Engineer: How does an antibody grip a surface where hydrophobic side chains lie among acids and bases, so that covering one kind risks stripping water from the other? The target is the PNT domain of the bovine transcription factor ETV6, and the binder is an antibody Fv.

The target sequence is: ALRMEEDSIRLPAHLRLQPMFWSRDDVAQWLKWAENEFSLRPIDSNTFEMNGKALLLLTKEDFRYRSPHSGDVLYELLQHILKQR

The starting design is: VH: QVQLVQSGAEVKKPGASVKVSCKASGYTSTNYLINWMRQAPGQGLEWMGWIDLYNGGTTYADKFQGRVTFTLDTSISTAYMELSRLRSDDTAVYYCARKHRILPFAPSGKWGQGTLVTVSS VL: DVVMTQSPLSLPVTLGQPASISCRSSQSLLDDTDNNYLHWYLQKPGQSPQLLIYLGHIQHWGVPDRFSGSGSGTDFTLKISRVEAEDVGVYYCMQSRQLPYTFGQGTKLEIK

Backbone model:
């Protein structure tokens, strides 16, 4: 029997690298993409001025502190991306 | 930016079927599900199921299994809900609503305007 | 099925005063990543439901700051710090933790 795929997210092509390899610009583009896809309140461009390595060190609480309106969504989205095959 | 526009009100007799359309306008993607809900007059909301825009997969609430069918016409960005063997207690406003495929979210703030279906003899 | 129970079902409120609506689920809505799959909608007279709060506490885009959500697990609260005339309508809680998705019965908020 076919194994059903987990829910997966189709990221823009330039963001399909593992998050560990995202540049600072990649993280910024990810934030803009997420804002549109999830109808988030505008995310200040300097909220996550970091590369993917640094982003992955942040806890859910760090996301919530930096972005009170969107942090939980952004954290969960990042976890889903990390779990995709 | 995205709007969901549903088909107009319908009057049906018991035993008939109804097909309600839900057309997305504006920016669209396949990262979404279309949820279907209904609301009987003066009553609360009831979830009927969804169709996945990415793979066309459907999930139906047990109460409607065997009577409801969700379909897509991707060429015109339209989802459909067909309910068969109508009864008078199927009288309700039927809503479509867009939900992102990532499960933490309820249906988005993007709901159709609703379609009144009246079943009377 | 997860049963969602709201209280009160009718909520007359004086304009400018706070309001509070309770929602209780028959099963925990908290997942293993500390997310509560509980959402609040407002259906104004003659309109489609609109999303107010998701994941228990996150305000949807465009929702006034006077709306806040709190709670965890099985007990959740929606608060309006200062009720305005435009807040009239029926409030629903909704769970998306497991299928079938289920709504509370609704709380009708009216200005008295």
């Amino acid at each position: 029997a076919l194994r059903m795929e987990e829910d997966s997210i189709r990221l823009p092509a330039h963001l399909r690298l593992q998050p560990m390899f995202w540049s600072r610009d990649d993280v910024a583009q990810w934030l803009k993409w997420a804002e549109n896809e999830f109808s988030l309140r505008p995310i200040d461009s300097n909220t996550f001025e970091m590369n993917g390595k640094a982003l992955l060190l942040l806890t859910k609480e760090d996301f919530r502190y930096r972005s009170p309106h969107s942090g939980d969504v952004l954290y969960e989205l990042l976890q889903h991306i990390l779990k995709q095959r | 930016q995205v709007q969901l526009v549903q088909s107009g009100a319908e009057v049906k007799k018991p035993g008939a079927s109804v097909k309600v359309s839900c057309k997305a306008s504006g920016y669209t993607s396949t990262n979404y599900l279309i949820n279907w809900m209904r609301q009987a007059p003066g009553q609360g909301l009831e979830w009927m199921g969804w169709i996945d825009l990415y793979n066309g997969g459907t999930t139906y609430a047990d109460k409607f299994q065997g009577r409801v069918t969700f379909t897509l016409d991707t060429s015109i960005s339209t989802a459909y809900m067909e309910l068969s063997r109508l009864r008078s207690d199927d009288t309700a406003v039927y809503y479509c609503a867009r939900k992102h495929r990532i499960l933490p979210f309820a249906p988005s703030g993007k709901w159709g305007q609703g379609t009144l279906v009246t079943v009377s003899s | 099925d997860v049963v969602m129970t709201q209280s009160p079902l009718s909520l007359p409120v004086t304009l400018g005063q706070p309001a509070s609506i309770s929602c209780r689920s028959s099963q925990s809505l908290l997942d293993d990543t500390d997310n509560n799959y509980l959402h609040w909608y407002l259906q104004k007279p003659g309109q489609s439901p609109q999303l107010l709060i998701y994941l228990g506490h996150i305000q949807h885009w465009g929702v006034p700051d006077r709306f806040s959500g709190s709670g965890s697990g099985t007990d959740f609260t929606l608060k309006i710090s200062r009720v305005e005339a435009e807040d009239v309508g029926v409030y629903y809680c909704m769970q998306s933790r497991q299928l079938p998705y289920t709504f509370g019965q609704g709380t009708k908020l009216e200005i008295k």

Analyst: H: and L: mark the binder's heavy and light chains, target residues have no prefix, and numbering runs sequentially along each chain. Every structure, gain, loss and unchanged result here is a computational estimate rather than a measurement.

Engineer: What happens with H:I102L in CDR-H3, plus L:H57Y and L:Q59R in CDR-L2?

Analyst: This design is predicted to impair binding, so the start remains our baseline. There, H:Ile102 rests against Ile9 and His80, L:His57 hydrogen-bonds to Asp72, and L:Gln59 bonds to Arg41 while touching His69. The mutant has no reliable pose, so its new contacts are unknown.

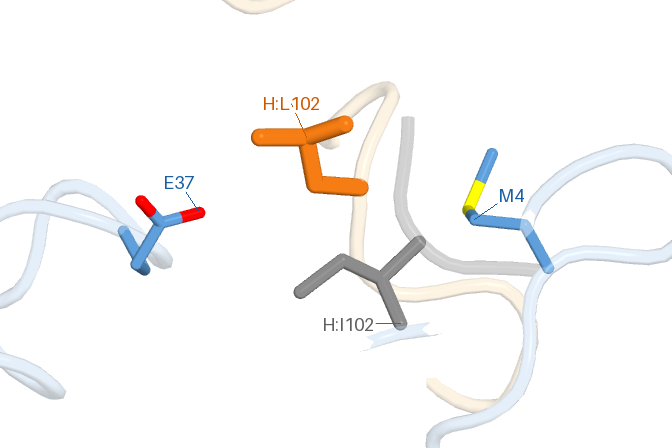
H:I102L near Met4 and Glu37, with the old binder laid onto the new pose, the old side chain gray, the new one orange and target residues blue. Here and below, any dashes link polar atoms that lie close in one sampled model; some don't hold up in repeat predictions, and the text doesn't count them.

Engineer: And L:Y37L in CDR-L1?

Analyst: Predicted binding is about the same, and the baseline stays. L:Tyr37 has no consistent target contact at this stage, which may explain the tolerance, although the leucine design cannot be placed with confidence.

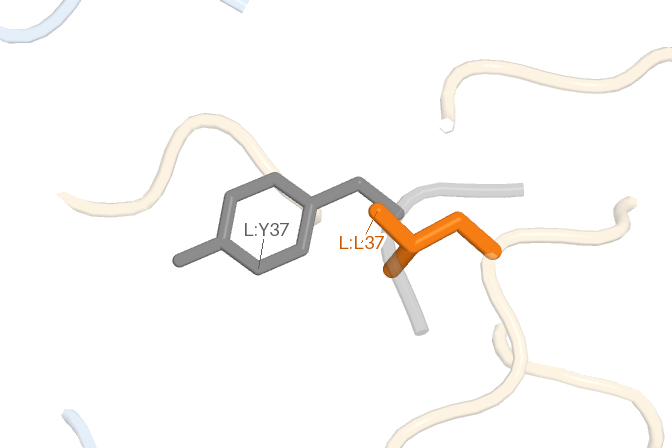
L:Y37L, with no target residue close enough to draw.

Engineer: What about exchanging aromatics in CDR-L2 with L:W61Y?

Analyst: That is predicted to impair binding, so tryptophan stays. L:Trp61 lies against Leu40, Arg41 and Pro42 in a target loop. Tyrosine's smaller ring may cover that stretch less well, but its pose is uncertain.

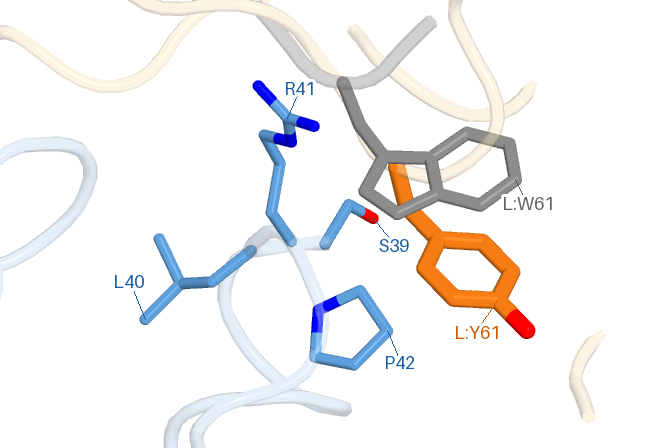
L:W61Y beside Ser39, Leu40, Arg41 and Pro42.

Engineer: Suppose H:I102L, L:H57Y and L:Q59R come with H:G109I in CDR-H3?

Analyst: The combination is predicted to impair binding and is dropped. H:Gly109 has no stable contact to lose, while the other mutations again replace residues that engage the target. Without a dependable pose, the cause remains open.

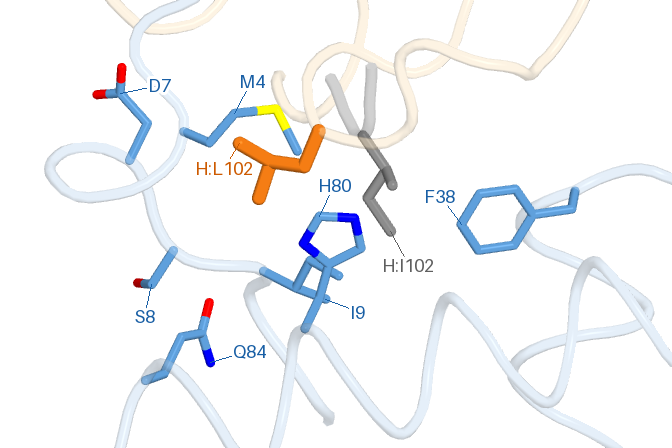
H:I102L with Asp7, Ser8, Ile9, Phe38 and His80.

Engineer: How does H:I102L fare with L:D34G and L:Y37L in CDR-L1?

Analyst: It is predicted to impair binding, leaving the baseline unchanged. L:Asp34 only grazes Lys60, so H:Ile102 is the one substantial contact residue replaced. That makes it a suspect, but the mutations are not separated and the new pose is unresolved.

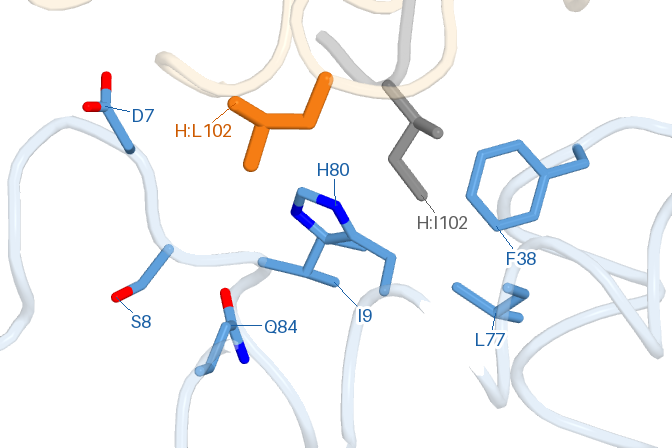
H:I102L with Ile9, Phe38, Leu77 and His80.

Engineer: What about H:G109I with L:D31N, L:D34G and L:N35S in CDR-L1?

Analyst: This design is predicted to improve binding and becomes the baseline. L:Ser35 keeps the asparagine's hydrogen bonds to Lys60 and Glu76 and adds packing against Glu76. L:Gly34 bonds to Lys60 through its backbone, where aspartate only brushed it. From positions that had no steady contact, L:Asn31 just reaches Glu76 and H:Ile109 skims Phe38 and Ser39. L:Thr33 also settles against Glu76, although L:Trp61 loses Leu40.

Smaller side chains and less negative charge may let CDR-L1 approach the acidic Glu76, but the credit belongs to all four mutations as a set.

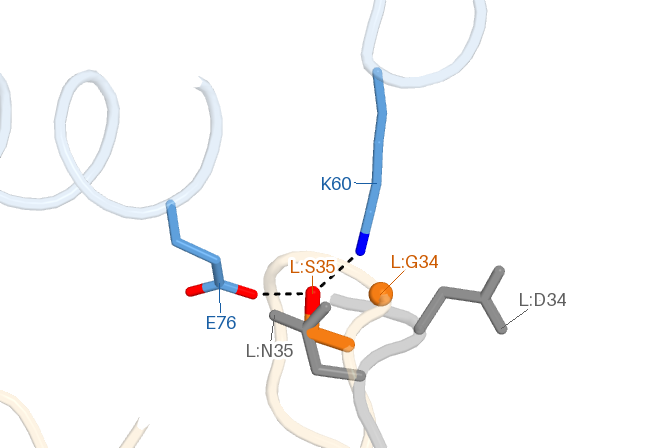
L:N35S and L:D34G beside Lys60 and Glu76.

Engineer: On that baseline, what do H:I102L, L:H57Y and L:Q59R do?

Analyst: Now they are predicted to improve binding, and all three carry forward. L:Tyr57 keeps histidine's hydrogen bond to Asp72, packs against that residue, and bonds to Arg64, which histidine only leaned on. Its longer reach and hydroxyl plausibly suit this charged pair. H:Leu102 retains Asp7 and Ser8 but loses Ile9, while L:Arg59 trades a faint His69 contact for a potentially repulsive place near Arg41.

Elsewhere, H:Asn31 gains packing against Arg10 and H:Tyr32 a bond to Glu37. The same trio fares worse on the starting design, so its effect depends on the other residues present.

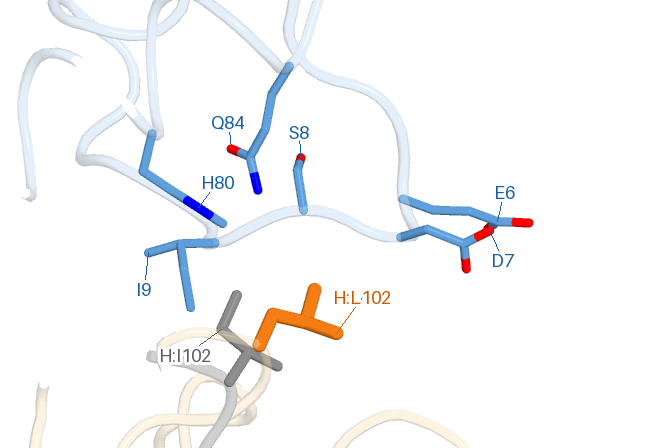
H:I102L with Glu6, Asp7, Ser8, Ile9 and His80.

Engineer: What does H:A106L do in CDR-H3?

Analyst: It is predicted to impair binding, so alanine stays. Both side chains touch Phe38, but with leucine the binder shifts. H:Asn31 loses its hold on Arg10, H:Tyr32 loses a bond to Glu37, and H:Asp52 approaches the like-charged Asp7. The added bulk seems to displace useful contacts.

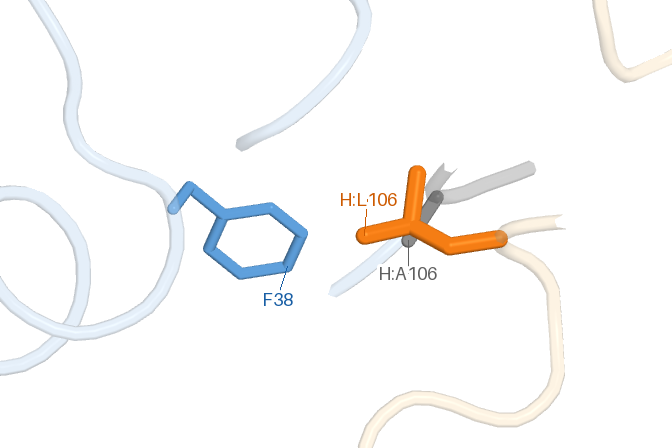
H:A106L beside Phe38.

Engineer: And restoring isoleucine with H:L102I?

Analyst: The reversal is predicted to impair binding and is not kept. Isoleucine adds Ile9 to the Asp7 and Ser8 contacts, but H:His100 loses its bond to Glu37 and H:Phe105 leaves Leu77. Branching nearer the backbone may unsettle CDR-H3 in this pose, outweighing new Glu37 contacts from CDR-H1.

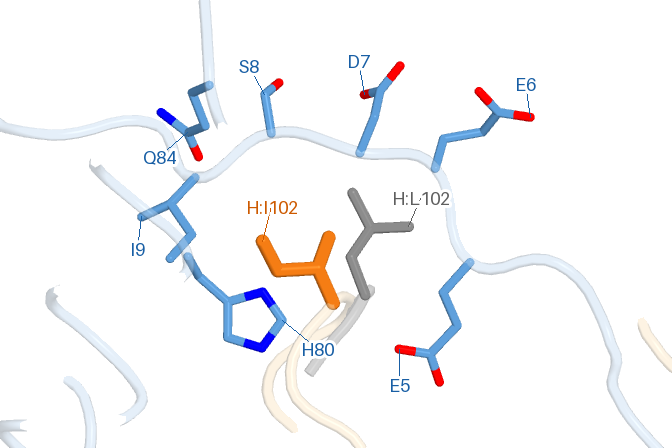
H:L102I with Asp7, Ser8, Ile9 and His80.

Engineer: What if L:D32E lengthens an acid in CDR-L1?

Analyst: That mutation is predicted to impair binding, and aspartate remains. Glutamate forms a salt bridge with Lys83, where aspartate has no regular partner. However, the heavy chain loses H:Tyr32's bond to Glu37 and some packing against Arg10 and Glu6. Those losses may cost more than the new contacts return.

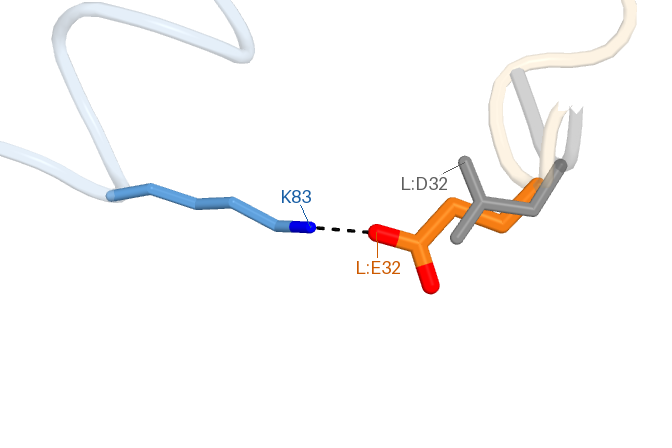
L:D32E beside Lys83.

Engineer: How about L:T33S and L:G34D in CDR-L1, with L:R59Q and L:H60A in CDR-L2?

Analyst: Together they are predicted to impair binding, so none is retained. L:Ser33 and L:Asp34 preserve the backbone bonds to Lys60, but serine lacks threonine's bond to Glu76 and its packing against Glu76 and Gln79. L:Gln59 replaces the like-charge pairing with a hydrogen bond to Arg41, and L:Ala60 stays as marginal as histidine. Losing threonine's contacts could outweigh the relief at Arg41, though this design does not isolate that effect.

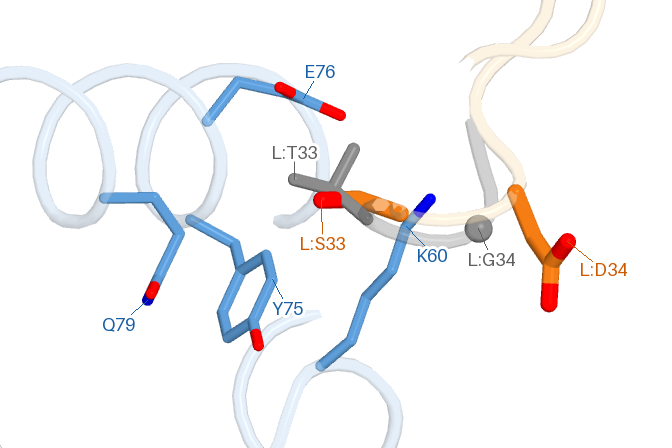
L:T33S and L:G34D with Lys60, Tyr75, Glu76 and Gln79.

Engineer: And L:H60Y alone?

Analyst: It leaves predicted binding essentially unchanged, and the baseline keeps histidine. Tyrosine rests on Ser39, which histidine only brushes, and L:Asp32 gains a salt bridge to Lys83. Meanwhile L:Thr33 loses its backbone bond to Lys60 and H:Arg101 its bond to Ser8, so gains and losses may cancel.

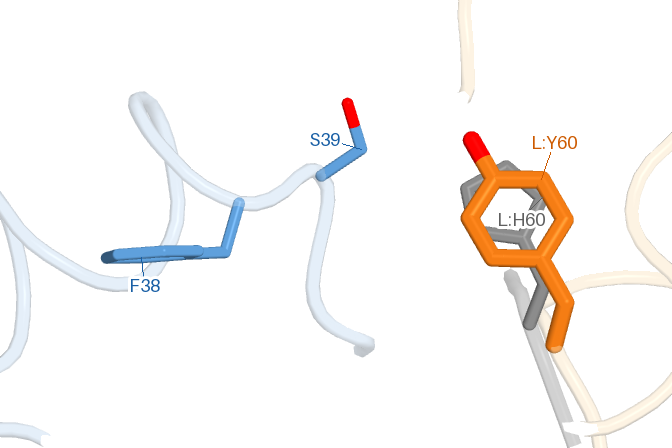
L:H60Y beside Phe38 and Ser39.

Engineer: What does H:K99T do at the start of CDR-H3?

Analyst: It is predicted to improve binding greatly, giving a new baseline. Neither lysine nor threonine makes a lasting target contact, but the pose changes. H:Leu102 now meets Phe38, and H:Ser29 and H:Asn31 gain hydrogen bonds to Glu37. H:Tyr32 gives up a Glu37 bond, and contacts with Glu6 and Ser8 are lost.

The effect appears indirect. Replacing a long, charged side chain with a short, neutral one may let CDR-H3 sit better against the hydrophobic faces of the target's helices.

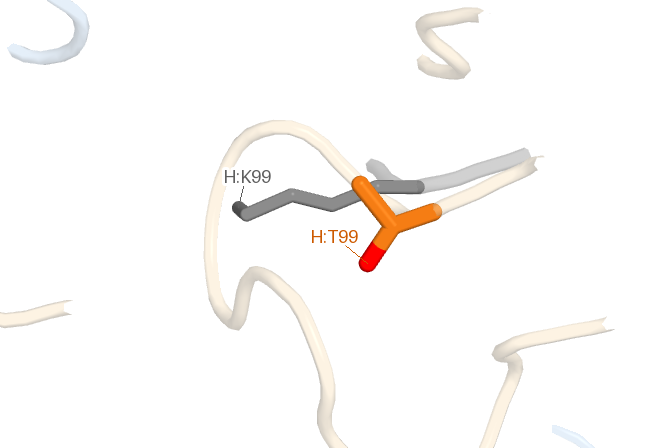
H:K99T, with no target residue close enough to draw.

Engineer: What about H:N31E in CDR-H1, together with H:L102S, H:L103F and L:D32E?

Analyst: This design is predicted to impair binding severely and is set aside. H:Asn31 touches Ile9 and bonds to Glu37 and the Arg10 backbone, whereas glutamate scarcely reaches Arg10 and Leu11. H:Ser102 exchanges leucine's packing against Phe38, Leu77 and His80 for a backbone bond to Gln84. As the pose moves, H:Phe103 covers that patch plus Trp33 and Ile81, giving up leucine's Val73 contact. Either acid at L:32 pairs with Lys83.

Repulsion from Glu37 and the loss of a hydrophobic side chain are plausible causes, but their shares cannot be separated.

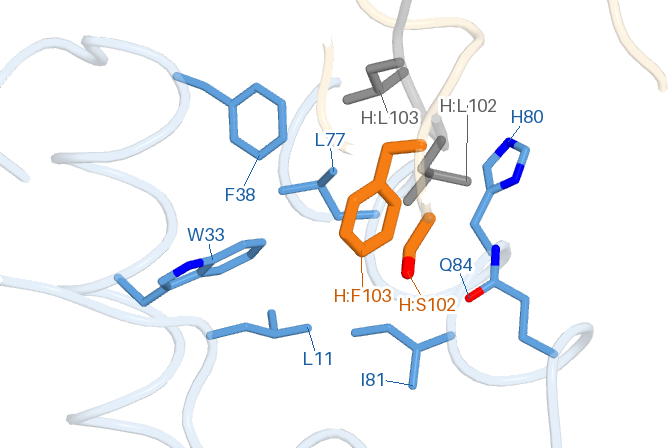
H:L103F and H:L102S near Trp33, Phe38, Leu77, His80 and Gln84, with the old binder laid onto the new pose.

Engineer: How does H:L33Y in CDR-H1 fare?

Analyst: It is predicted to impair binding sharply, so leucine stays. H:Leu33 has no persistent target contact, while tyrosine hydrogen-bonds to Asp7. The binder moves, however, separating H:Ser29 from Glu37 and H:Asn31 from Ile9 and the Arg10 backbone. Accommodating the ring apparently disrupts its neighbors' contacts.

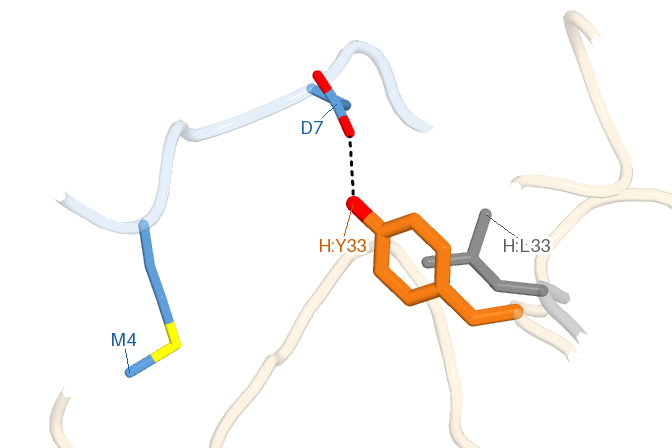
H:L33Y beside Met4 and Asp7.

Engineer: And H:L102I with H:Thr99 in place?

Analyst: Here it is predicted to have little effect on binding, and leucine is retained. Isoleucine keeps Phe38 and His80 and touches Ile9 instead of Leu77. In this pose, either hydrophobic isomer seems to fit.

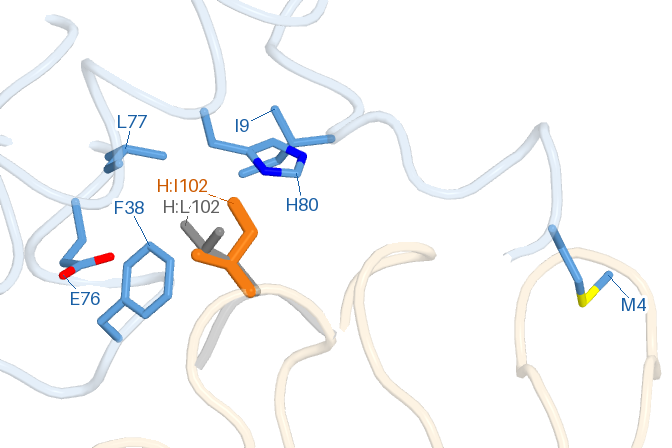
H:L102I with Ile9, Phe38, Leu77 and His80.

Engineer: Which design is best overall?

Analyst: The one carrying H:K99T, H:I102L, H:G109I, L:D31N, L:D34G, L:N35S, L:H57Y and L:Q59R. This set is predicted to improve binding greatly over the start, with a confidently modelled interface.

Its sequence is: VH: QVQLVQSGAEVKKPGASVKVSCKASGYTSTNYLINWMRQAPGQGLEWMGWIDLYNGGTTYADKFQGRVTFTLDTSISTAYMELSRLRSDDTAVYYCARTHRLLPFAPSIKWGQGTLVTVSS VL: DVVMTQSPLSLPVTLGQPASISCRSSQSLLNDTGSNYLHWYLQKPGQSPQLLIYLGYIRHWGVPDRFSGSGSGTDFTLKISRVEAEDVGVYYCMQSRQLPYTFGQGTKLEIK

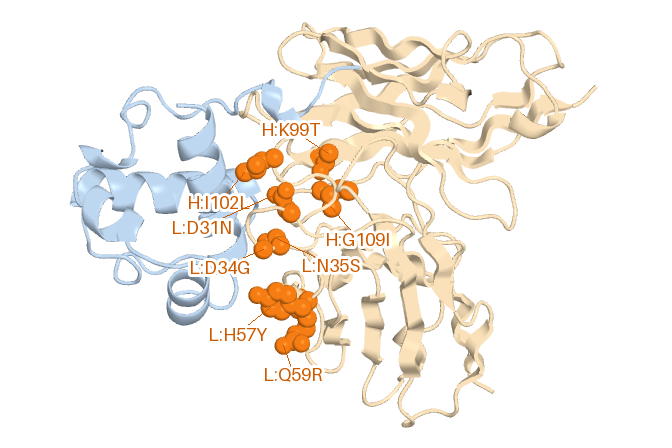
The whole final complex, with the target pale blue, the binder pale orange and side chains that differ from the start as orange spheres.

Engineer: So what does this target want from a binder?

Analyst: The predictions favor a hydrophobic center with polar partners around it. Aliphatic side chains at H:102 and H:103 cover Phe38, Val73, Leu77 and His80, with leucine or isoleucine serving at H:102. Hydrogen-bond donors H:Ser29, H:Asn31 and H:His100 surround Glu37. Threonine in place of lysine at H:99 gives the clearest single gain, apparently by changing how the binder sits.

On the light chain, they favor compact, neutral L:Thr33, L:Gly34 and L:Ser35 against Lys60 and Glu76, and L:Tyr57 bridging Arg64 and Asp72, though that evidence comes from grouped mutations. The broad ring of L:Trp61 covers Leu40 through Pro42, and L:Asp32 suffices for Lys83.

They argue against leucine's bulk at H:106, tyrosine at H:33 or L:61, and a longer acid at L:32. An added salt bridge or hydrogen bond can still accompany weaker predicted binding when contacts around Glu37 and Arg10 are lost.